The target was a predicted DNA binding protein from Halogeometricum borinquense, or possibly one domain of it. Its binding site lay mainly across a set of strands bearing aromatic and aliphatic side chains, bordered by loops and part of a helix.

The target had this sequence: MLEYTFRIRHEGCWTENLNDRFPDISAAIIYSYRLLGISITMIEATNVSDADAFVEWLNDHEVMTVAQLVSYDADRETAFVSLAGDYETDTEPVLNVLLRNRCFPTVPATVTGGREHWSVIASDHEQVSRTHEELQKIGHVEVDSLRTPELDRLLTGLSEVKQGCPRSLAAPA

The starting design was a minibinder of 73 residues: MKTVTIKKVIKDFEENVRFAESIGDEKMAEMLKENLENIKDPYEGKDDISKDDLIKLVMDFEIHIFKKQKEAS

Predicted starting complex, target first:
Amino acid sequence: MLEYTFRIRHEGCWTENLNDRFPDISAAIIYSYRLLGISITMIEATNVSDADAFVEWLNDHEVMTVAQLVSYDADRETAFVSLAGDYETDTEPVLNVLLRNRCFPTVPATVTGGREHWSVIASDHEQVSRTHEELQKIGHVEVDSLRTPELDRLLTGLSEVKQGCPRSLAAPA
Amino acid sequence: MKTVTIKKVIKDFEENVRFAESIGDEKMAEMLKENLENIKDPYEGKDDISKDDLIKLVMDFEIHIFKKQKEAS
């Protein structure tokens, strides 16, 4: 079992251009799933000074079918936004590549600096190698680490989830 | 306007529920189960739904369920 941590500039995705338009916004991918080829994603964005401008920008994106503001806390500058993206043939969500190769996120992915920051668990080096090769087809990948997870850290994470902890791929509420 | 088969929609939701459960994401699993029931009851026995109508319906219920889960936390 390996922990594979990487950053990807996902070509053609809204994540690539976020900080060009909104230099201070950082986003966490709370959860994502596929429904008949559409990627449905919930994000938590921080440092959002103008929620309407941010949501409008998302809706103008080529791959975006719709982006909808779920809630906005102006004092914390935090927005939750639901995204429906249709990637068709030009690219695909990073999560689709990961799940197809049985690589499972350990923490919510973060979007900042024109990069998606991912950490996943994979079964072995061959699985990581295939996943990395497929990721390179949709973006520029920089590997941050590839290591055997520490047993105590892994068991602590599994125990929190299995003990009914409300933790998910989402950020803490 | 493109349409999708209700049976395929239900299958995809069921697969997503199993995935969320397998990674221990109880909030995601609950959201998907509630959304599945929202589609299943009124559309059971129908063959097709517009893809655009499906996306809007799913996202509206997702948002409702997500807000409910956050308020309960």

All structures and binding outcomes described here were computed, and none was measured.

The binder's first helix lay along target residues Y33 to L36 and reached L99 and F104. Its second helix met target Y31 and Y33, while its third crossed the strands from I38 to F80. Each mutant carried replacements in the binder and was compared with the running best, initially the starting design.

The first mutant combined F19L and M31F, and predicted affinity was about the same. In the binder's first helix, leucine 19 still met target L99 but no longer reached F104. In the second, phenylalanine 31 kept target Y31 and lost Y33. These hydrophobic exchanges seemed tolerable together, but neither was kept.

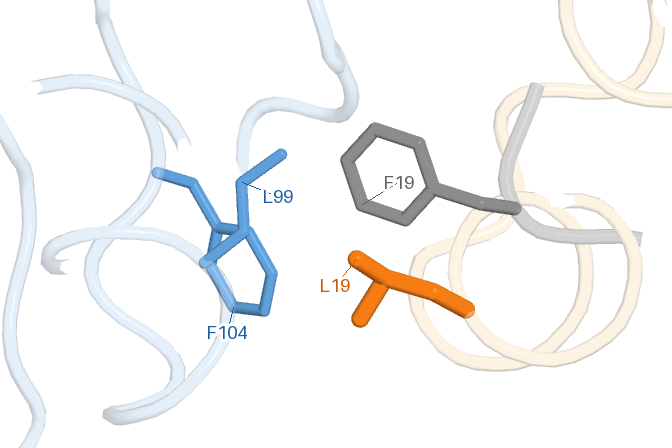
F19L is shown near target L99 and F104, with the old side chain gray, the new one orange and target residues blue. Each close-up shows one of several predicted models, with close polar atoms joined by dashes; the text counts only contacts that most of the models share.

With I23L, M59H, K67P and K70R, computed binding went down. Binder M59, in the third helix, had rested against target V66, S82, L83 and A84. Histidine gained Q68 and a hydrogen bond to S82 but gave up L83 and A84. Proline 67 lost a hydrogen bond to the backbone of target V70 and may have strained the helix. Leucine 23 only grazed target F104, while arginine 70 kept F80, leaving several possible causes.

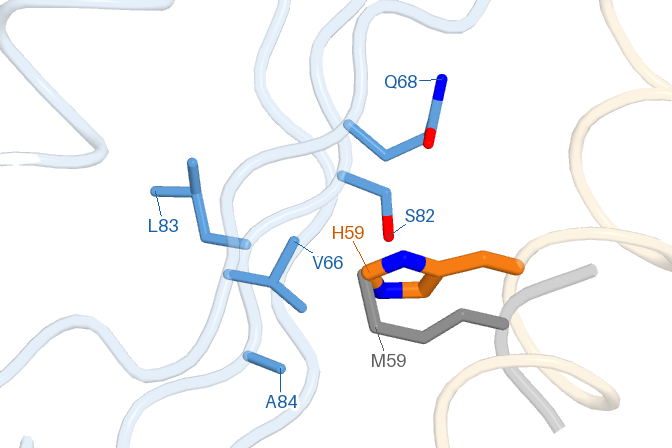
M59H is shown with target V66, Q68, S82, L83 and A84.

F19L, M28L, L32Y and K70H together were predicted to destabilize the complex. Binder positions 19 and 28 both lost steady contact, the latter withdrawing from target Y31 and Y33. Tyrosine 32 stayed against target Y33, but histidine 70 scarcely reached F80. The thinner coverage of the target's aromatic rings was a plausible cost.

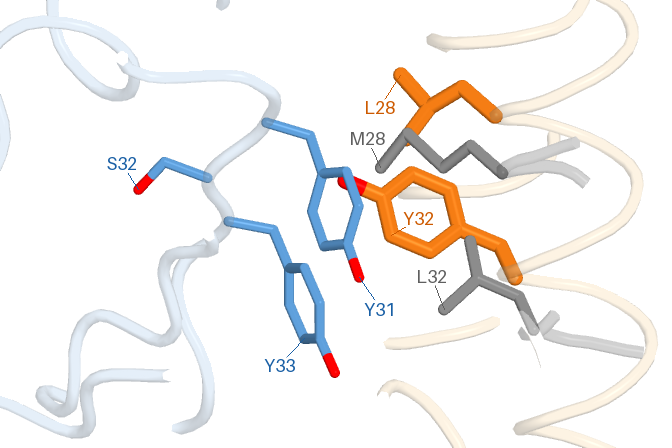
M28L and L32Y are shown beside target Y31, S32 and Y33.

The pair D12N and D25A left the modelled interaction essentially unchanged. Asparagine 12 traded a hydrogen bond to the backbone of target L36 for contact with L35 and L36. Alanine 25, in a binder loop, let go of target S168 and L169. A salt bridge appeared between binder K51 and target D86, perhaps offsetting these losses, and the starting design remained the running best.

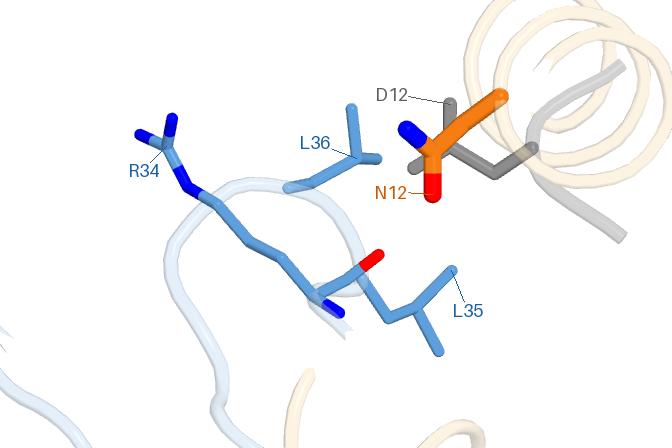
D12N is shown with target R34, L35 and L36.

For the mutant carrying K8V, D12F, L54I and E62I, predicted affinity was lower. Binder E62, in the third helix, had formed hydrogen bonds to target Y31 and S82, whereas isoleucine offered only nonpolar contact with Y33, L35 and I40. Phenylalanine 12 lost the backbone bond to target L36, valine 8 left that residue, and isoleucine 54 moved from L35 to I38. The binder shifted, suggesting that the polar contacts had helped to position it.

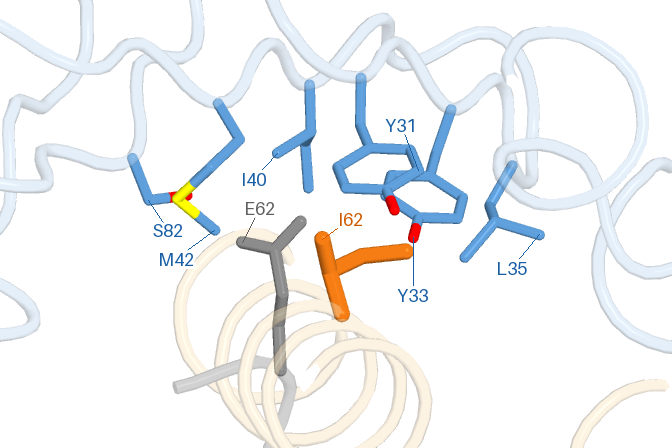
E62I is shown among target Y31, Y33, L35, I40, M42 and S82.

When I23A was paired with D48T, the modelled interaction got stronger, and this mutant became the running best. Alanine, in the binder's first helix, retained only a light touch on target F104 and none on L169. Position 48, in a short binder strand, made no steady contact before or after. The salt bridge from binder K51 to target D86 appeared again, but it had brought no net gain earlier, so the contacts did not explain the result.

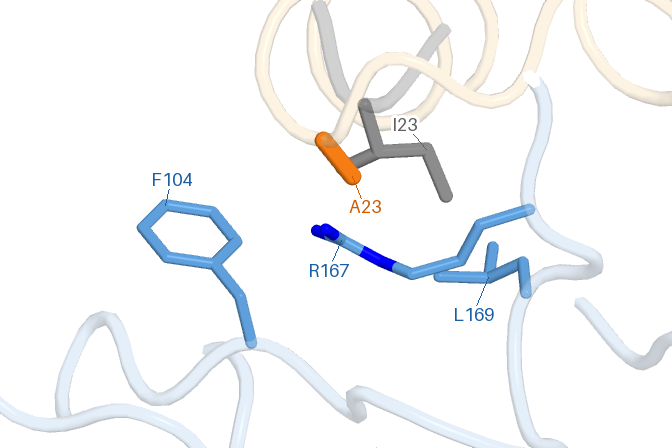
I23A is shown near target F104, R167 and L169.

V9Q, A23I, E26S and F66I sent computed binding sharply down, and the binder could no longer be placed reliably. Binder F66, in the third helix, had lain against target Y31, M42 and F80, whereas the other three positions had made little or no contact. Loss of its broad, flat ring was therefore the likeliest cause, though not an isolated one.

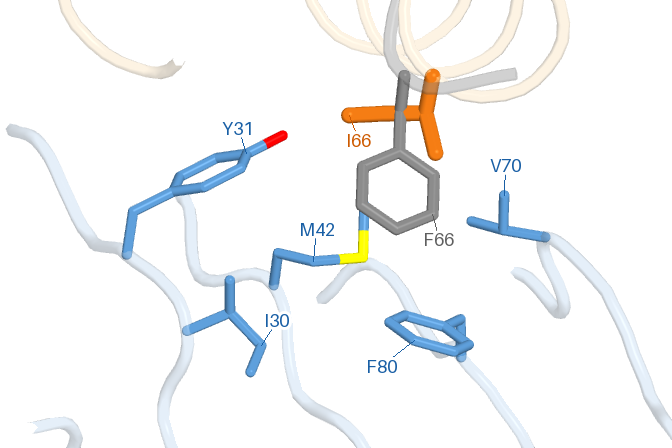
F66I is shown with target I30, Y31, M42, V70 and F80.

The combination of F13N and K51I was predicted to destabilize the complex. Binder F13 had covered target Y33 and L35 from the first helix, and the small, polar asparagine only brushed L35. At position 51, isoleucine could not form the salt bridge to target D86 and hardly reached I38. Lysine probably suited this spot because it offered both a hydrocarbon stem and a charged tip.

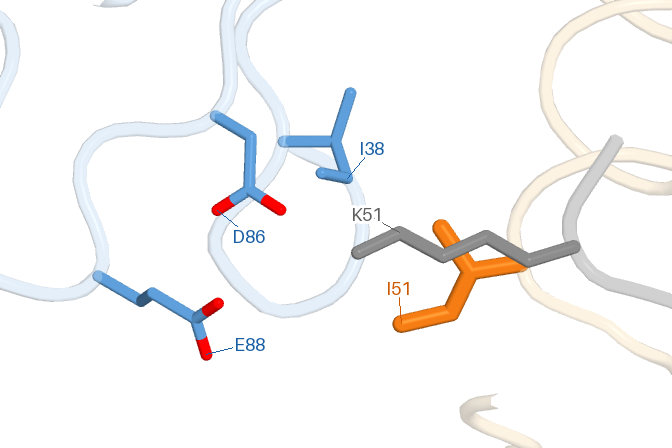
K51I is shown beside target I38, D86 and E88.

The single replacement E62D raised predicted affinity and was carried forward. In the running best, the binder's glutamate had formed hydrogen bonds to target Y31, Y33 and S82. Aspartate, one methylene shorter, kept only the bond to Y33 while lying against both tyrosines. A shorter polar side chain apparently fitted this space better, even at the expense of hydrogen bonds.

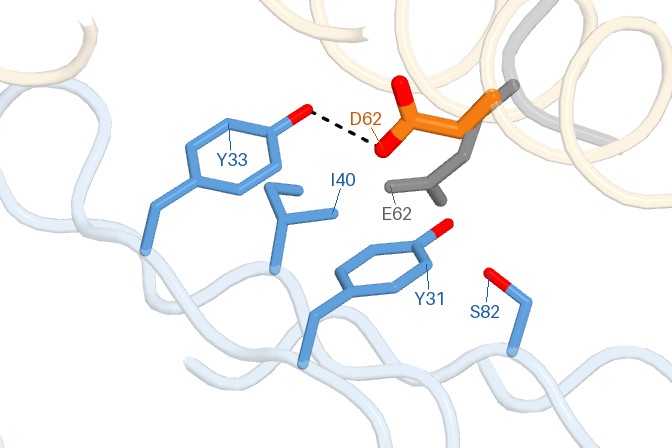
E62D is shown with target Y31, Y33, I40 and S82.

With N16L and K51Q, the modelled interaction got weaker. Leucine 16, in the first helix, still touched target Y33 but could not reproduce asparagine's hydrogen bond to the backbone of R34. Glutamine 51 kept target I38 without the salt bridge to D86. The binder shifted, and its D12 lost the bond to the backbone of target L36.

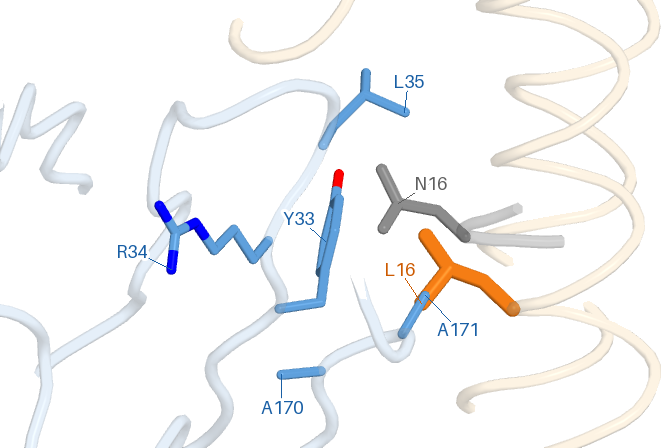
N16L is shown near target Y33, R34, L35, A170 and A171.

F19M and M31L made no appreciable difference to computed binding and were not kept. Methionine 19 held target L99 and released F104, while leucine 31 preserved the contact with target Y31. As in the first mutant, both positions seemed to accept other sizeable hydrophobic residues.

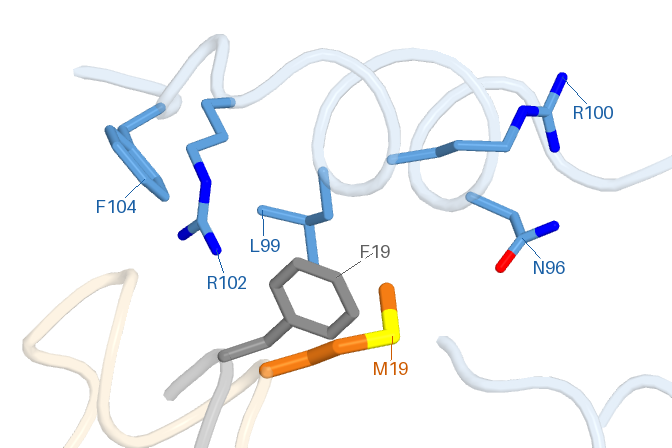
F19M is shown with target N96, L99, R100, R102 and F104.

Predicted affinity was far lower for D12G, N16G, L32M and F66V, and no dependable arrangement of the complex emerged. The glycines removed the side chains that had bonded to the target backbone at L36 and R34, and may also have loosened the first helix. Valine 66 offered much less surface for target M42 and F80. Either loss could have outweighed the conservative change at position 32, beside target Y33.

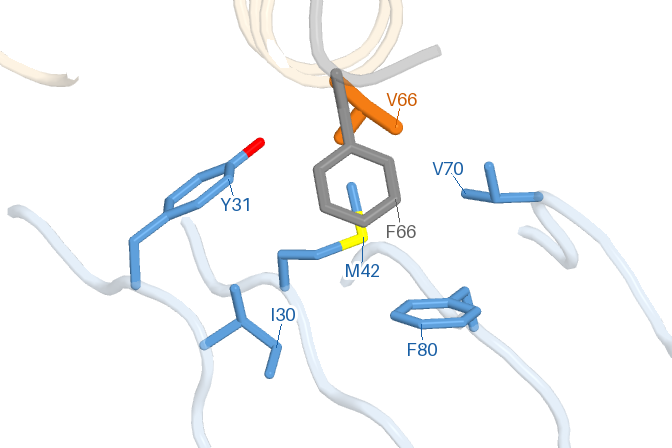
F66V, with the mutant laid onto the earlier design's pose, is shown near target I30, Y31, M42, V70 and F80.

N16L on its own was predicted to destabilize the complex. The leucine lost the bond to the backbone of target R34 and made only glancing contacts nearby. Binder D12, F13 and M28's neighbor F19 also lost their respective holds on the target's L36 backbone, Y33 and L99. In this design, asparagine 16 appeared to help seat the whole first helix.

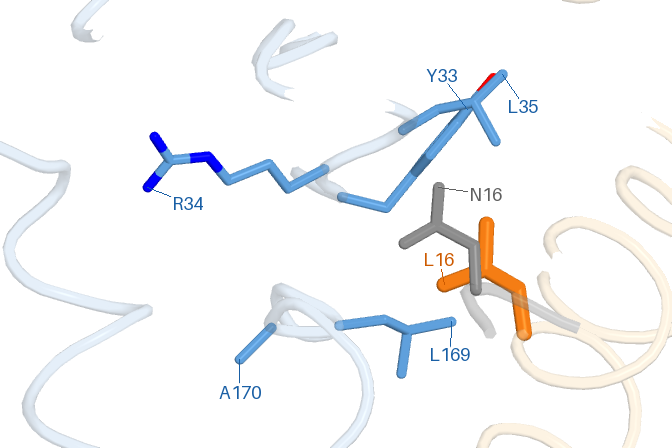
N16L is shown with target Y33, R34, L35, L169 and A170.

F19A, L54Q, F66L and K70Q weakened the modelled interaction greatly. Alanine 19 no longer reached target L99 or F104, and glutamine 54 moved from L35 to I38. Leucine 66 merely skimmed target Y31 and M42, and both it and glutamine 70 lost F80. The binder shifted, having given up hydrophobic contact in several places at once.

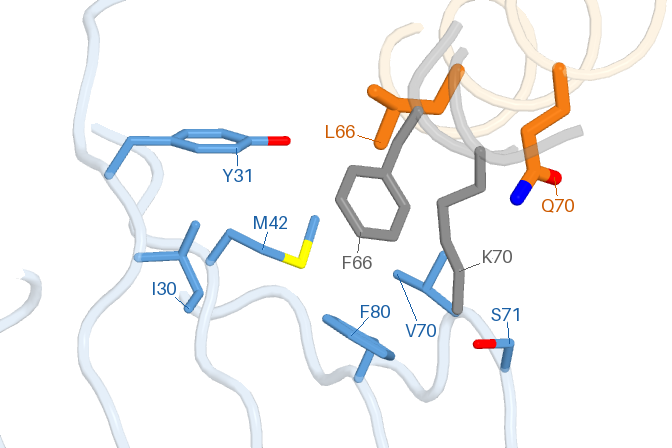
F66L and K70Q are shown with target I30, Y31, M42, V70, S71 and F80.

Computed binding went up with F19M, L32H, D47K and K67L, giving a new running best. Methionine 19 kept target L99 but not F104, histidine 32 stayed against Y33, and leucine 67 against V70. Position 47, in a binder loop, remained out of steady contact, and binder N16 no longer rested on target Y33. Leucine was a natural partner for valine, but the contacts singled out no source for the gain.

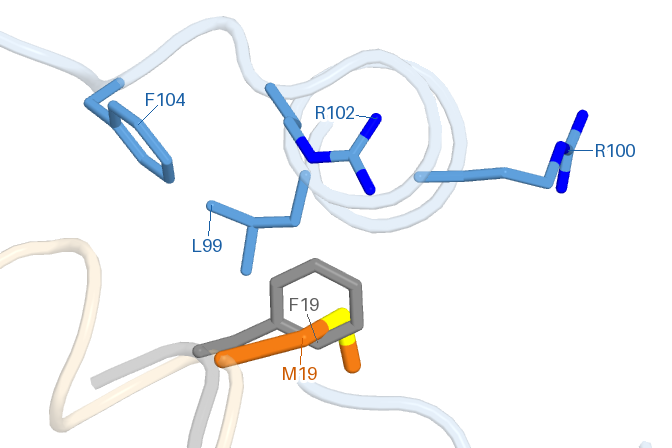
F19M is shown beside target L99, R100, R102 and F104.

D62N with K70R left predicted affinity about level, and neither was adopted. Asparagine 62 retained the hydrogen bond to target Y33, and arginine 70 lay against F80 as lysine had. A negative charge at binder position 62 thus seemed dispensable.

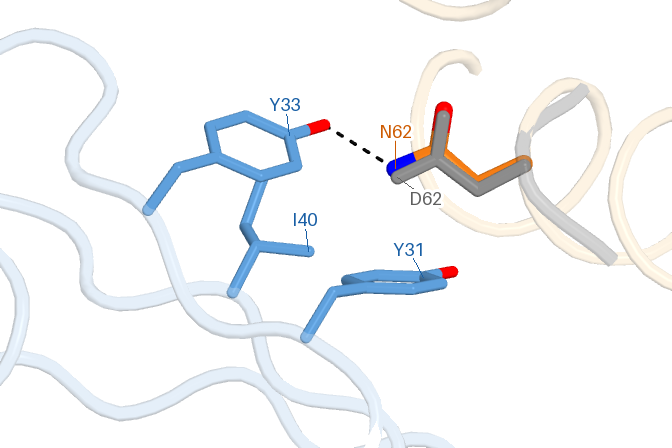
D62N is shown with target Y31, Y33 and I40.

N16L, now made in the newer running best, left computed binding much as it was and was not retained. The bonds from binder positions 16 and 12 to the target backbone disappeared again. This time leucine settled against target Y33, and binder K51 exchanged its salt bridge with D86 for a hydrogen bond to the backbone of L36. Such compensation suggested that the value of asparagine 16 depended on its surroundings.

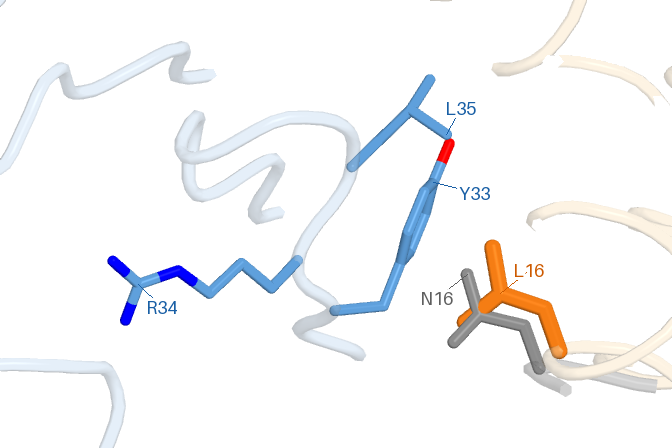
N16L is shown near target Y33, R34 and L35.

With D62T, the modelled interaction held steady, so aspartate stayed. Threonine preserved the hydrogen bond to target Y33 and lay against both Y31 and Y33, while binder F66 gained contact with target I30 and Y31. Once more, a short polar side chain seemed sufficient at position 62.

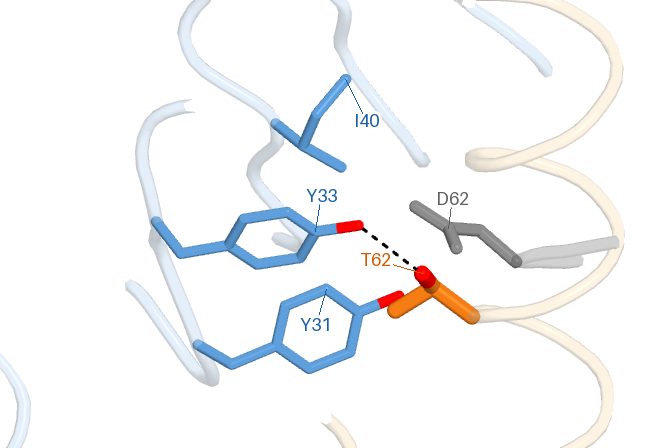
D62T is shown with target Y31, Y33 and I40.

The overall best design carried F19M, I23A, L32H, D47K, D48T, E62D and K67L. Its predicted affinity was far higher than that of the starting design, and its interface was modelled with confidence.

Its sequence was: MKTVTIKKVIKDFEENVRMAESAGDEKMAEMHKENLENIKDPYEGKKTISKDDLIKLVMDFDIHIFLKQKEAS

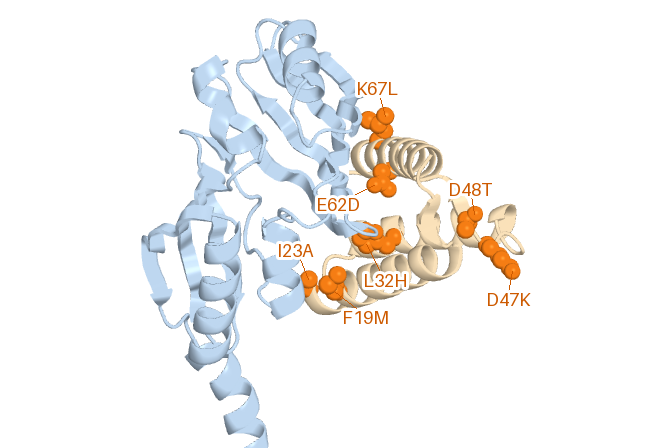
The whole final complex is shown with the target pale blue, the binder pale orange and the side chains that differ from the start as orange spheres.

The predictions favored a binder that covered the target's hydrophobic strands and supplied a few well-placed polar groups. Binder F13 and M28 covered target L35 and the tyrosines, and the third helix presented L54, V58, M59, I63 and L67 to the surface running from L35 to V70. Phenylalanine was favored at binder position 66, against target M42 and F80: every mutant with an aliphatic residue there had far lower predicted affinity, although each carried other replacements. Positions 19 and 31 accepted several sizeable hydrophobic side chains, and position 70 a long basic one.

Among polar contacts, the predictions favored a short side chain at binder position 62 that could bond to target Y33, with aspartate, asparagine and threonine all serving. They also favored lysine at position 51, near target I38 and D86, and, less strictly, D12 and N16 against the target backbone. They argued against removing the ring at 66, putting glycine or proline into the contacting helices, and exchanging several polar anchors for hydrophobic residues at once.